Engineer: The target is the RNase P protein from Fluviispira: MCSEPILTIAKITHFSEFYAKAIKSRSEFFLTYMTFSKCSLDQKLLKFAVVASKKGVHKRAVKRNRVRRRLKNALNQCLKFVEIPAGNEIQLLFMANRNVLEVPWDDLLKAINSTLQKALKKCLTTPEEKA

The starting design is a 72-residue minibinder: SDEDEELLAYIERRLEKFSANLSPETKELFQEIKKAVERKRPEPVLFFYEVLLQIIEEEREEEEEEEEEEEQ

Predicted complex (target, then binder):
Amino acid sequence: MCSEPILTIAKITHFSEFYAKAIKSRSEFFLTYMTFSKCSLDQKLLKFAVVASKKGVHKRAVKRNRVRRRLKNALNQCLKFVEIPAGNEIQLLFMANRNVLEVPWDDLLKAINSTLQKALKKCLTTPEEKA
Amino acid sequence: SDEDEELLAYIERRLEKFSANLSPETKELFQEIKKAVERKRPEPVLFFYEVLLQIIEEEREEEEEEEEEEEQ
């Protein structure tokens, strides 16, 4: 008997609503926009995006792609050890800066985990929407 | 401010270069940027513009990968 829903990972699709609701969290390596909402108790959902701009990261596409890949992979690895409570949707958008290019892997993982822990804390304290 | 007005004008000019061949997802972002420019709100303009550029870049990279597979 499965007692815990599997985390669904998806893309952010409604950026206007996302931006309007988002809170910000800053780290040495990125700015994170975060939203929190309730969903069905038999599911849990994470939507994420990574933005690596020419001005913020690097003019060369290969460098920006490296940043995007490093962040996505670090997030996926950290998510294995994070439990999002059922009935919750979290959306995370990472605006990377150039420091991601050279940061040691373990330090990147620590920064991502710290961001996820902040998101979980906010998720647990978010009141239910009006009935 | 004068700096905010310069940013908005710059982004408005850049948007003219993207008006053709937009995917449905990027068309929605394009309209959000235009609305924010009309409202003179530089922070949302910058956010949506950077997201738009990211999506366009990713779409182009997908096209290049498909072309490479066909050539093999």

How does it sit?

Analyst: Mainly on its third helix. Binder F47, F48 and V51, with L29 from helix 2, cover a hydrophobic patch around target F15, F18 and Y19, while binder glutamates pair with target K24, R64 and R68. All structures and binding changes here come from a computer model's assessment of predicted interfaces, not from measurement.

Engineer: What happens with E28K and Q31N in helix 2, plus Q54T and E57D in helix 3?

Analyst: The mutant is predicted to be neutral and is not kept. T54 still rests against target V51 and R68 but lacks glutamine's hydrogen bonds to R68 and the A52 backbone. D57 retains the salt bridges, and binder E61 gains one to target R69, perhaps compensating. K28 and N31 make no lasting contact.

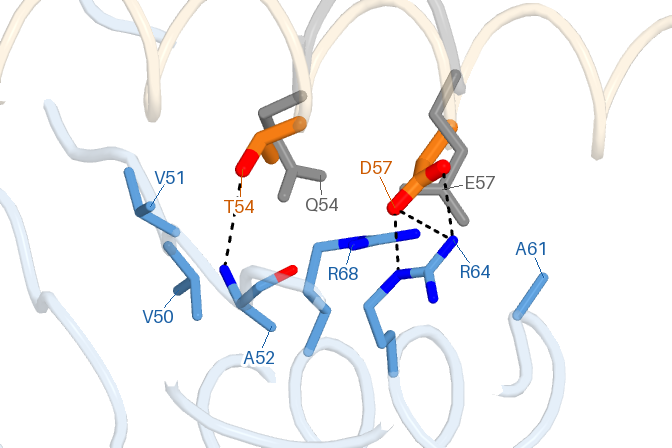
Q54T and E57D near target V51, A52, R64 and R68, with old side chains gray, new ones orange and target residues blue. The close-ups each come from a single predicted structure, whose polar contacts are dashed; only those that persist from model to model count as bonds in the text.

Engineer: And E61I, further along helix 3?

Analyst: Computed binding is essentially unchanged, so E61 stays. Isoleucine gives up a hydrogen bond to target N65 and a salt bridge to R68, suggesting these are dispensable.

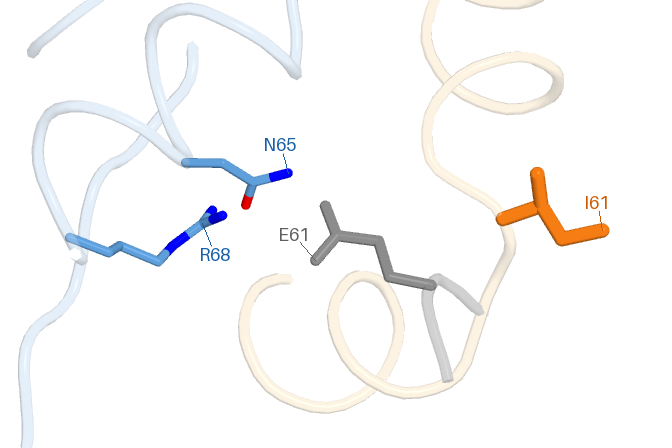
E61I beside target N65 and R68.

Engineer: How about E28S, P44V, F47R and E58D together?

Analyst: They are predicted to be strongly deleterious, with no reliable bound structure. Binder F47 normally nestles among target F18, Y19, Y33, L93 and M95, an unfriendly setting for a charge. Arginine is therefore a suspect, though the replacements cannot be separated.

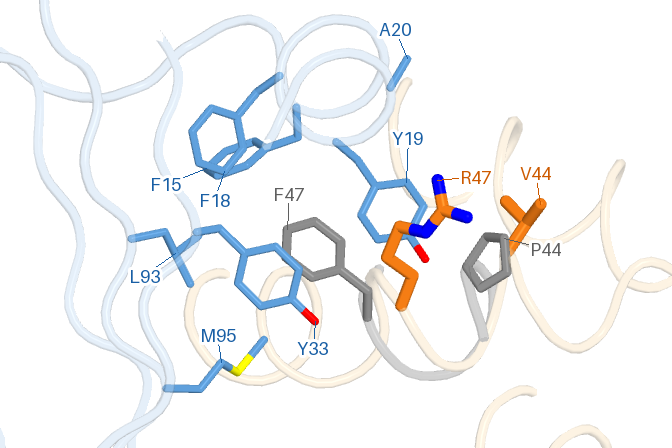
F47R and P44V overlaid on the earlier pose, near target F18, Y19, Y33, L93 and M95.

Engineer: What about E25N, F47Y, E50D and E58K?

Analyst: Computed binding goes down sharply, and the model cannot place the binder with confidence. The original glutamates only graze the target, so the hydroxyl added at 47 may be responsible, although K58 could also repel target R68.

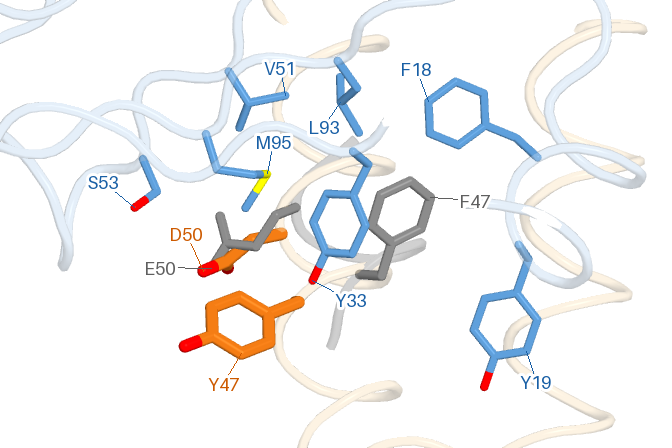
F47Y and E50D near target Y19, Y33, S53 and M95.

Engineer: What does E32Y do in helix 2?

Analyst: This mutant is expected to be a weaker binder. Tyrosine still lies against target S16 but loses glutamate's hydrogen bond to it. Either that loss or the ring's bulk could be the cause.

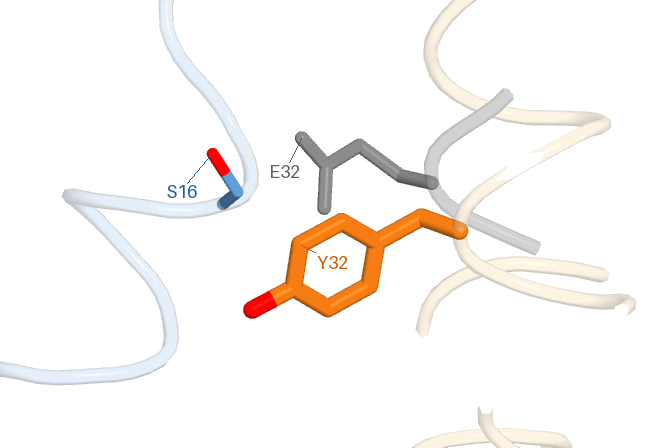
E32Y beside target S16.

Engineer: Suppose helix 3 takes E43D, F48Y, E57V and E61I.

Analyst: The set is predicted to be highly deleterious, leaving no credible docking. It alters the F48 ring that covers target F15, S16 and Y19, shortens the partner of target K24, and removes the acids facing R64 and R68. E61I is tolerated alone, but blame cannot be assigned further.

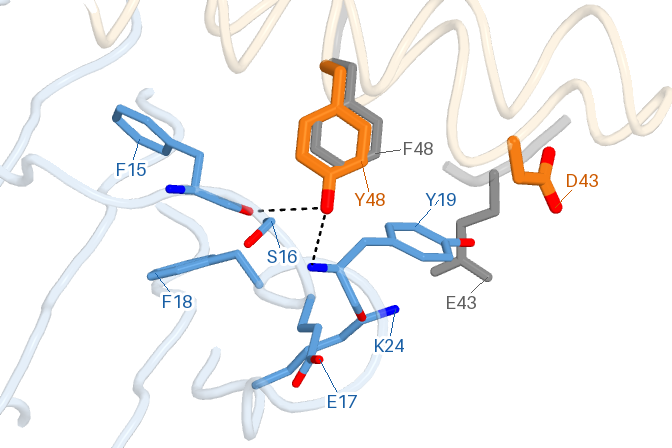
F48Y and E43D near target F15, S16, Y19 and K24.

Engineer: And F47Y by itself?

Analyst: Computed binding goes down steeply, with no dependable placement. A single hydroxyl is enough, plausibly because the pocket by target Y33, L93 and M95 lacks room or a hydrogen-bond partner for it.

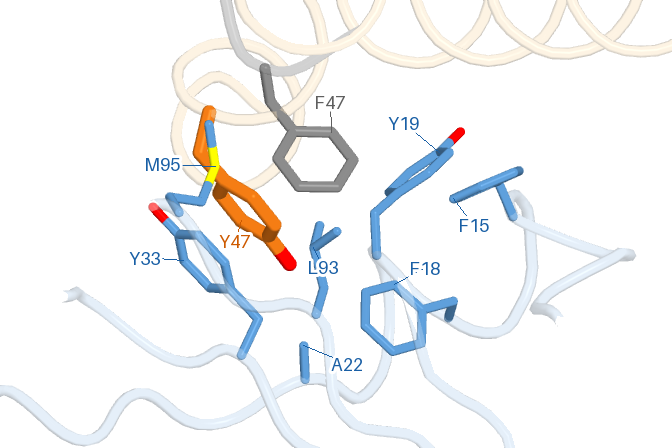
F47Y among target F18, Y19, Y33, L93 and M95.

Engineer: What about F47V?

Analyst: It is expected to be a far weaker binder, again without a convincing complex. Valine is hydrophobic but probably too short to fill the space the ring occupies. The pocket seems to need shape as well as nonpolar character.

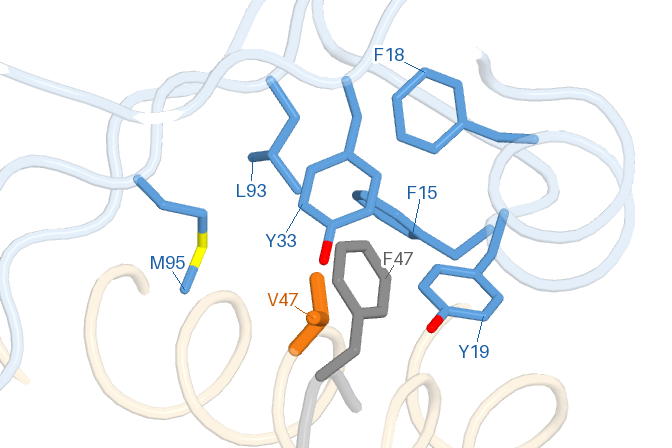
F47V among target F18, Y19, Y33, L93 and M95.

Engineer: How do P44A and L52M fare in helix 3?

Analyst: The pair is predicted to be beneficial and becomes the working design. A44 keeps proline's contact with target Y19 and adds a hydrogen bond to it through the binder backbone. Alanine's free backbone NH may help, but M52, despite making no steady contact, could contribute through the fold.

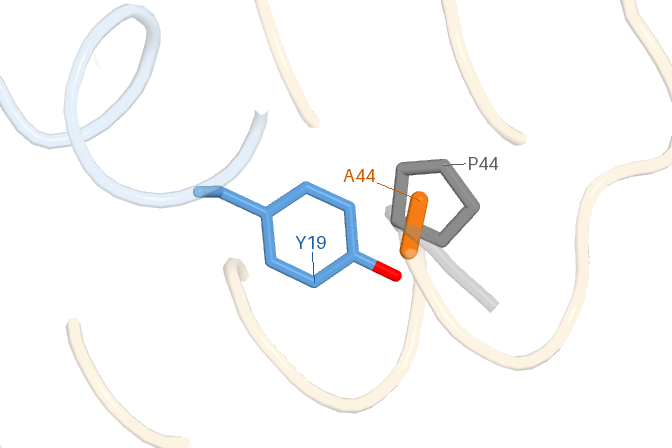
P44A beside target Y19.

Engineer: On that design, what about E25V and E32D in helix 2?

Analyst: Computed binding holds about level, and neither is adopted. V25 gains contact with target T13 and F15, while D32 touches S16 without the hydrogen bond. Binder E58 and E62 gain salt bridges to target R68 and K11, but binder Q54 and E57 lose their bonds to R68. These changes may cancel.

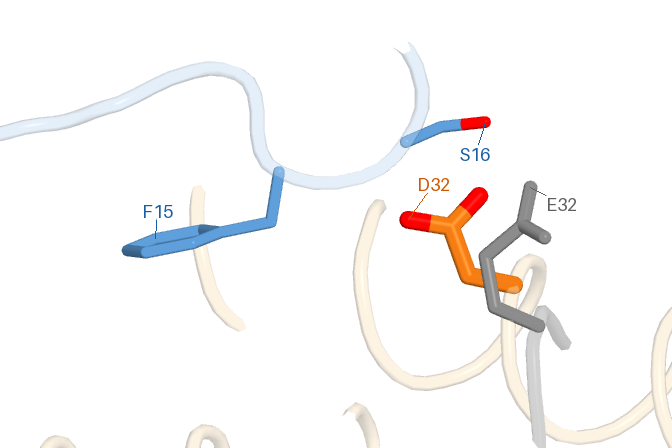
E32D near target F15 and S16.

Engineer: And V51F with E57D?

Analyst: Computed binding goes down a long way. Binder F51 reaches beyond target F15 to A49, V51 and L93, but the binder shifts. Its A44 leaves target Y19, its F47 leaves target F18, and D57 makes no salt bridges. Since E57D appears in a neutral mutant, the large ring is the likelier cause, perhaps levering the helix out of place.

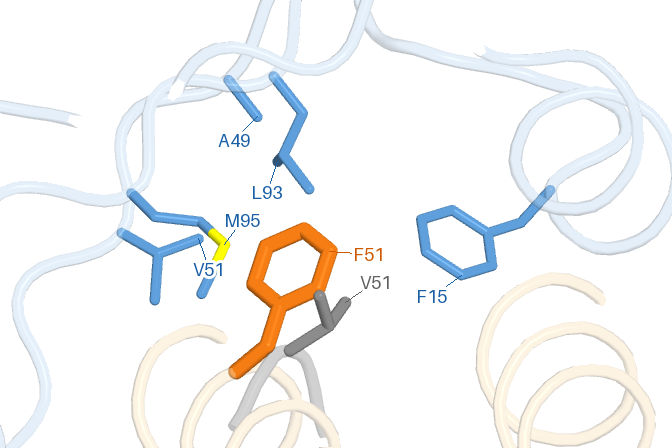
V51F near target F15, A49, V51 and L93.

Engineer: What comes of E25V, I33T and E38R in helix 2, with Q54S?

Analyst: This is expected to be a stronger binder, and all four enter the working design. V25 lies against target T13 and F15, and little S54 preserves the hydrogen bonds to target R68 and the A52 backbone. Binder V51 now also meets target V51 and L93, suggesting a snugger fit, though the A44 hydrogen bond disappears. T33 and R38 have no stable target contact, and no single replacement can take the credit.

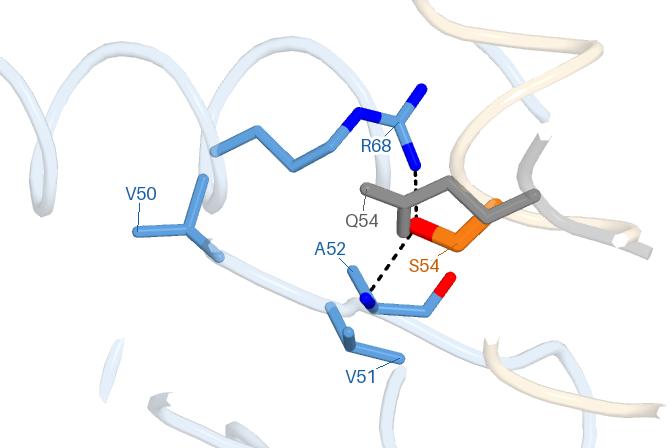
Q54S near target V51, A52 and R68.

Engineer: How about L29M, F48Q, E57F and E62D?

Analyst: Together they are predicted to be severely deleterious, and no trustworthy complex emerges. Q48 puts a polar group where a ring covers target F15 and Y19, and F57 cannot form salt bridges with R64 and R68. The other replacements alter partners of target F15 and K11. Any of these might contribute.

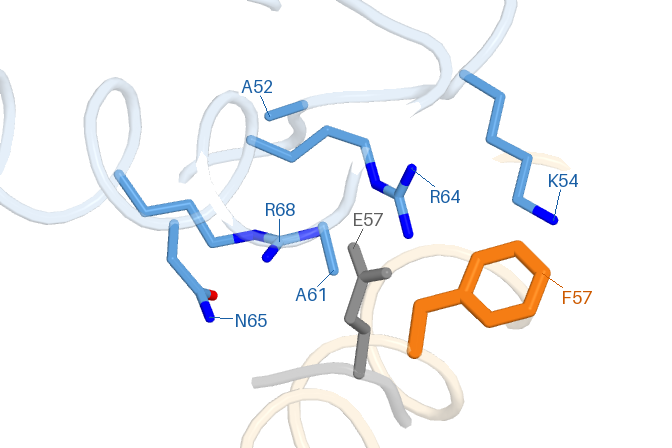
E57F near target A61, R64 and R68.

Engineer: What about A44G and E65G in helix 3?

Analyst: They are predicted to be neutral, so the working design stands. G44 only brushes target Y19, and G65 loses a marginal contact with target R69. Neither side chain seems essential.

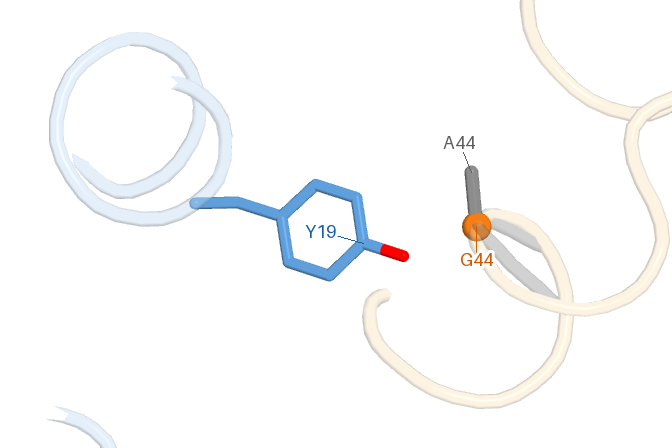
A44G beside target Y19.

Engineer: And E32D alone, on the current working design?

Analyst: Computed binding goes up, and D32 is carried forward. Aspartate drops the hydrogen bond to target S16 and only skims F15 and S16, while binder E28 gains a hydrogen bond to target H14. The contacts don't fully explain the gain, but a shorter side chain may let helix 2 settle, which would make bulk the better explanation for E32Y. The neutral result alongside E25V suggests that context matters.

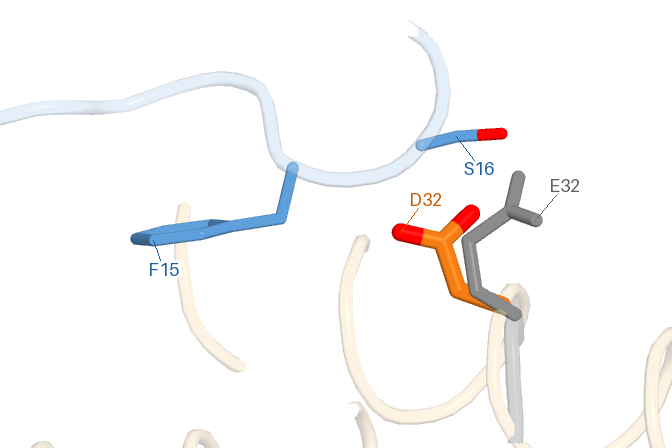
E32D near target F15 and S16.

Engineer: What does V51P do?

Analyst: It is expected to be a much weaker binder. Proline keeps contact with target V51 but loses F15 and L93. The binder moves, its F47 losing target M95 and its V25 losing target T13. Proline probably distorts helix 3, since it cannot donate a backbone hydrogen bond.

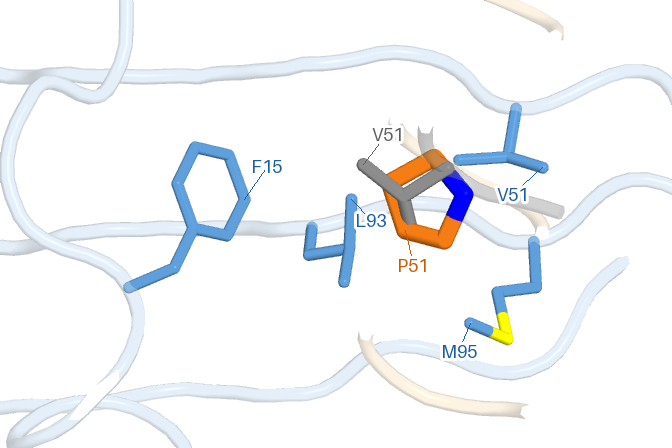
V51P near target F15, V51, L93 and M95.

Engineer: And L29E, V51E, E61I and E62D?

Analyst: Computed binding goes down drastically, and the binder's position becomes uncertain. E29 and E51 bring charges to sites that cover target F15, a likely but unisolated cause. The other replacements remove the partner of target R69 and shorten that of K11.

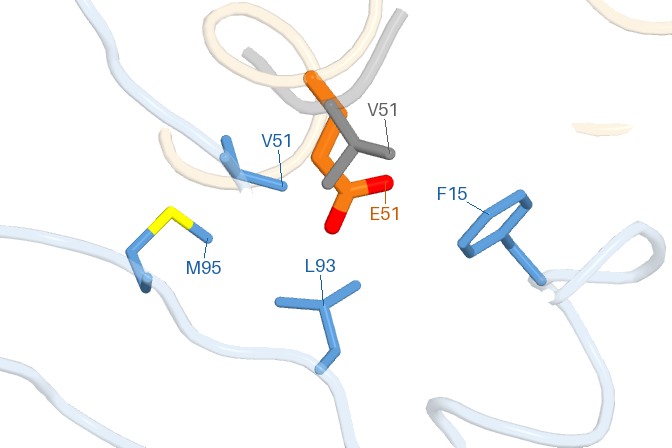
V51E overlaid on the earlier pose, near target F15, V51, L93 and M95.

Engineer: Which design comes out best overall?

Analyst: The one carrying E25V, E32D, I33T, E38R, P44A, L52M and Q54S. It has a confidently modelled interface and is expected to be a far stronger binder than the start: SDEDEELLAYIERRLEKFSANLSPVTKELFQDTKKAVRRKRPEAVLFFYEVMLSIIEEEREEEEEEEEEEEQ

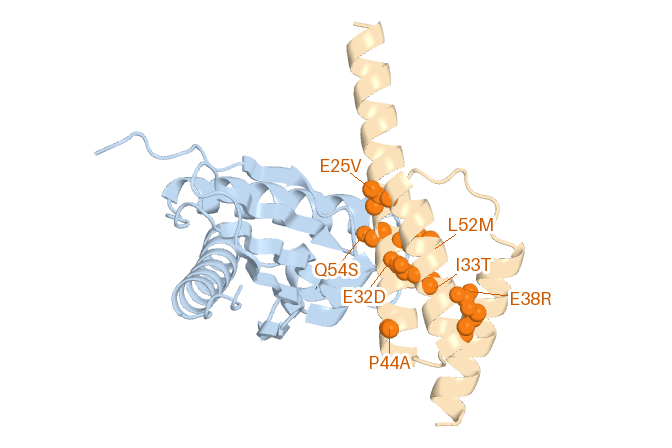
The final complex, with the target pale blue, the binder pale orange and side chains that differ from the start as orange spheres.

Engineer: So what does this target want from a binder?

Analyst: The predictions favor a closely fitted hydrophobic core. Binder position 47 wants phenylalanine, in the pocket of target F18, Y19, Y33, L93 and M95. Position 51 suits a compact valine against target F15, V51 and L93. Binder V25, L29, F48 and I55 complete the cover over target F15, though their individual worth is untested.

Around that core, the predictions favor short side chains: alanine at 44, aspartate at 32 and a hydrogen-bonding serine at 54, with only the aspartate's benefit isolated. Binder E43, E57, E58, E61 and E62 complement the target's lysines and arginines, though E61 appears optional.

The replacements to avoid are tyrosine or valine at 47, proline at 51 and tyrosine at 32, and probably also a large ring at 51 or charges within the hydrophobic patch.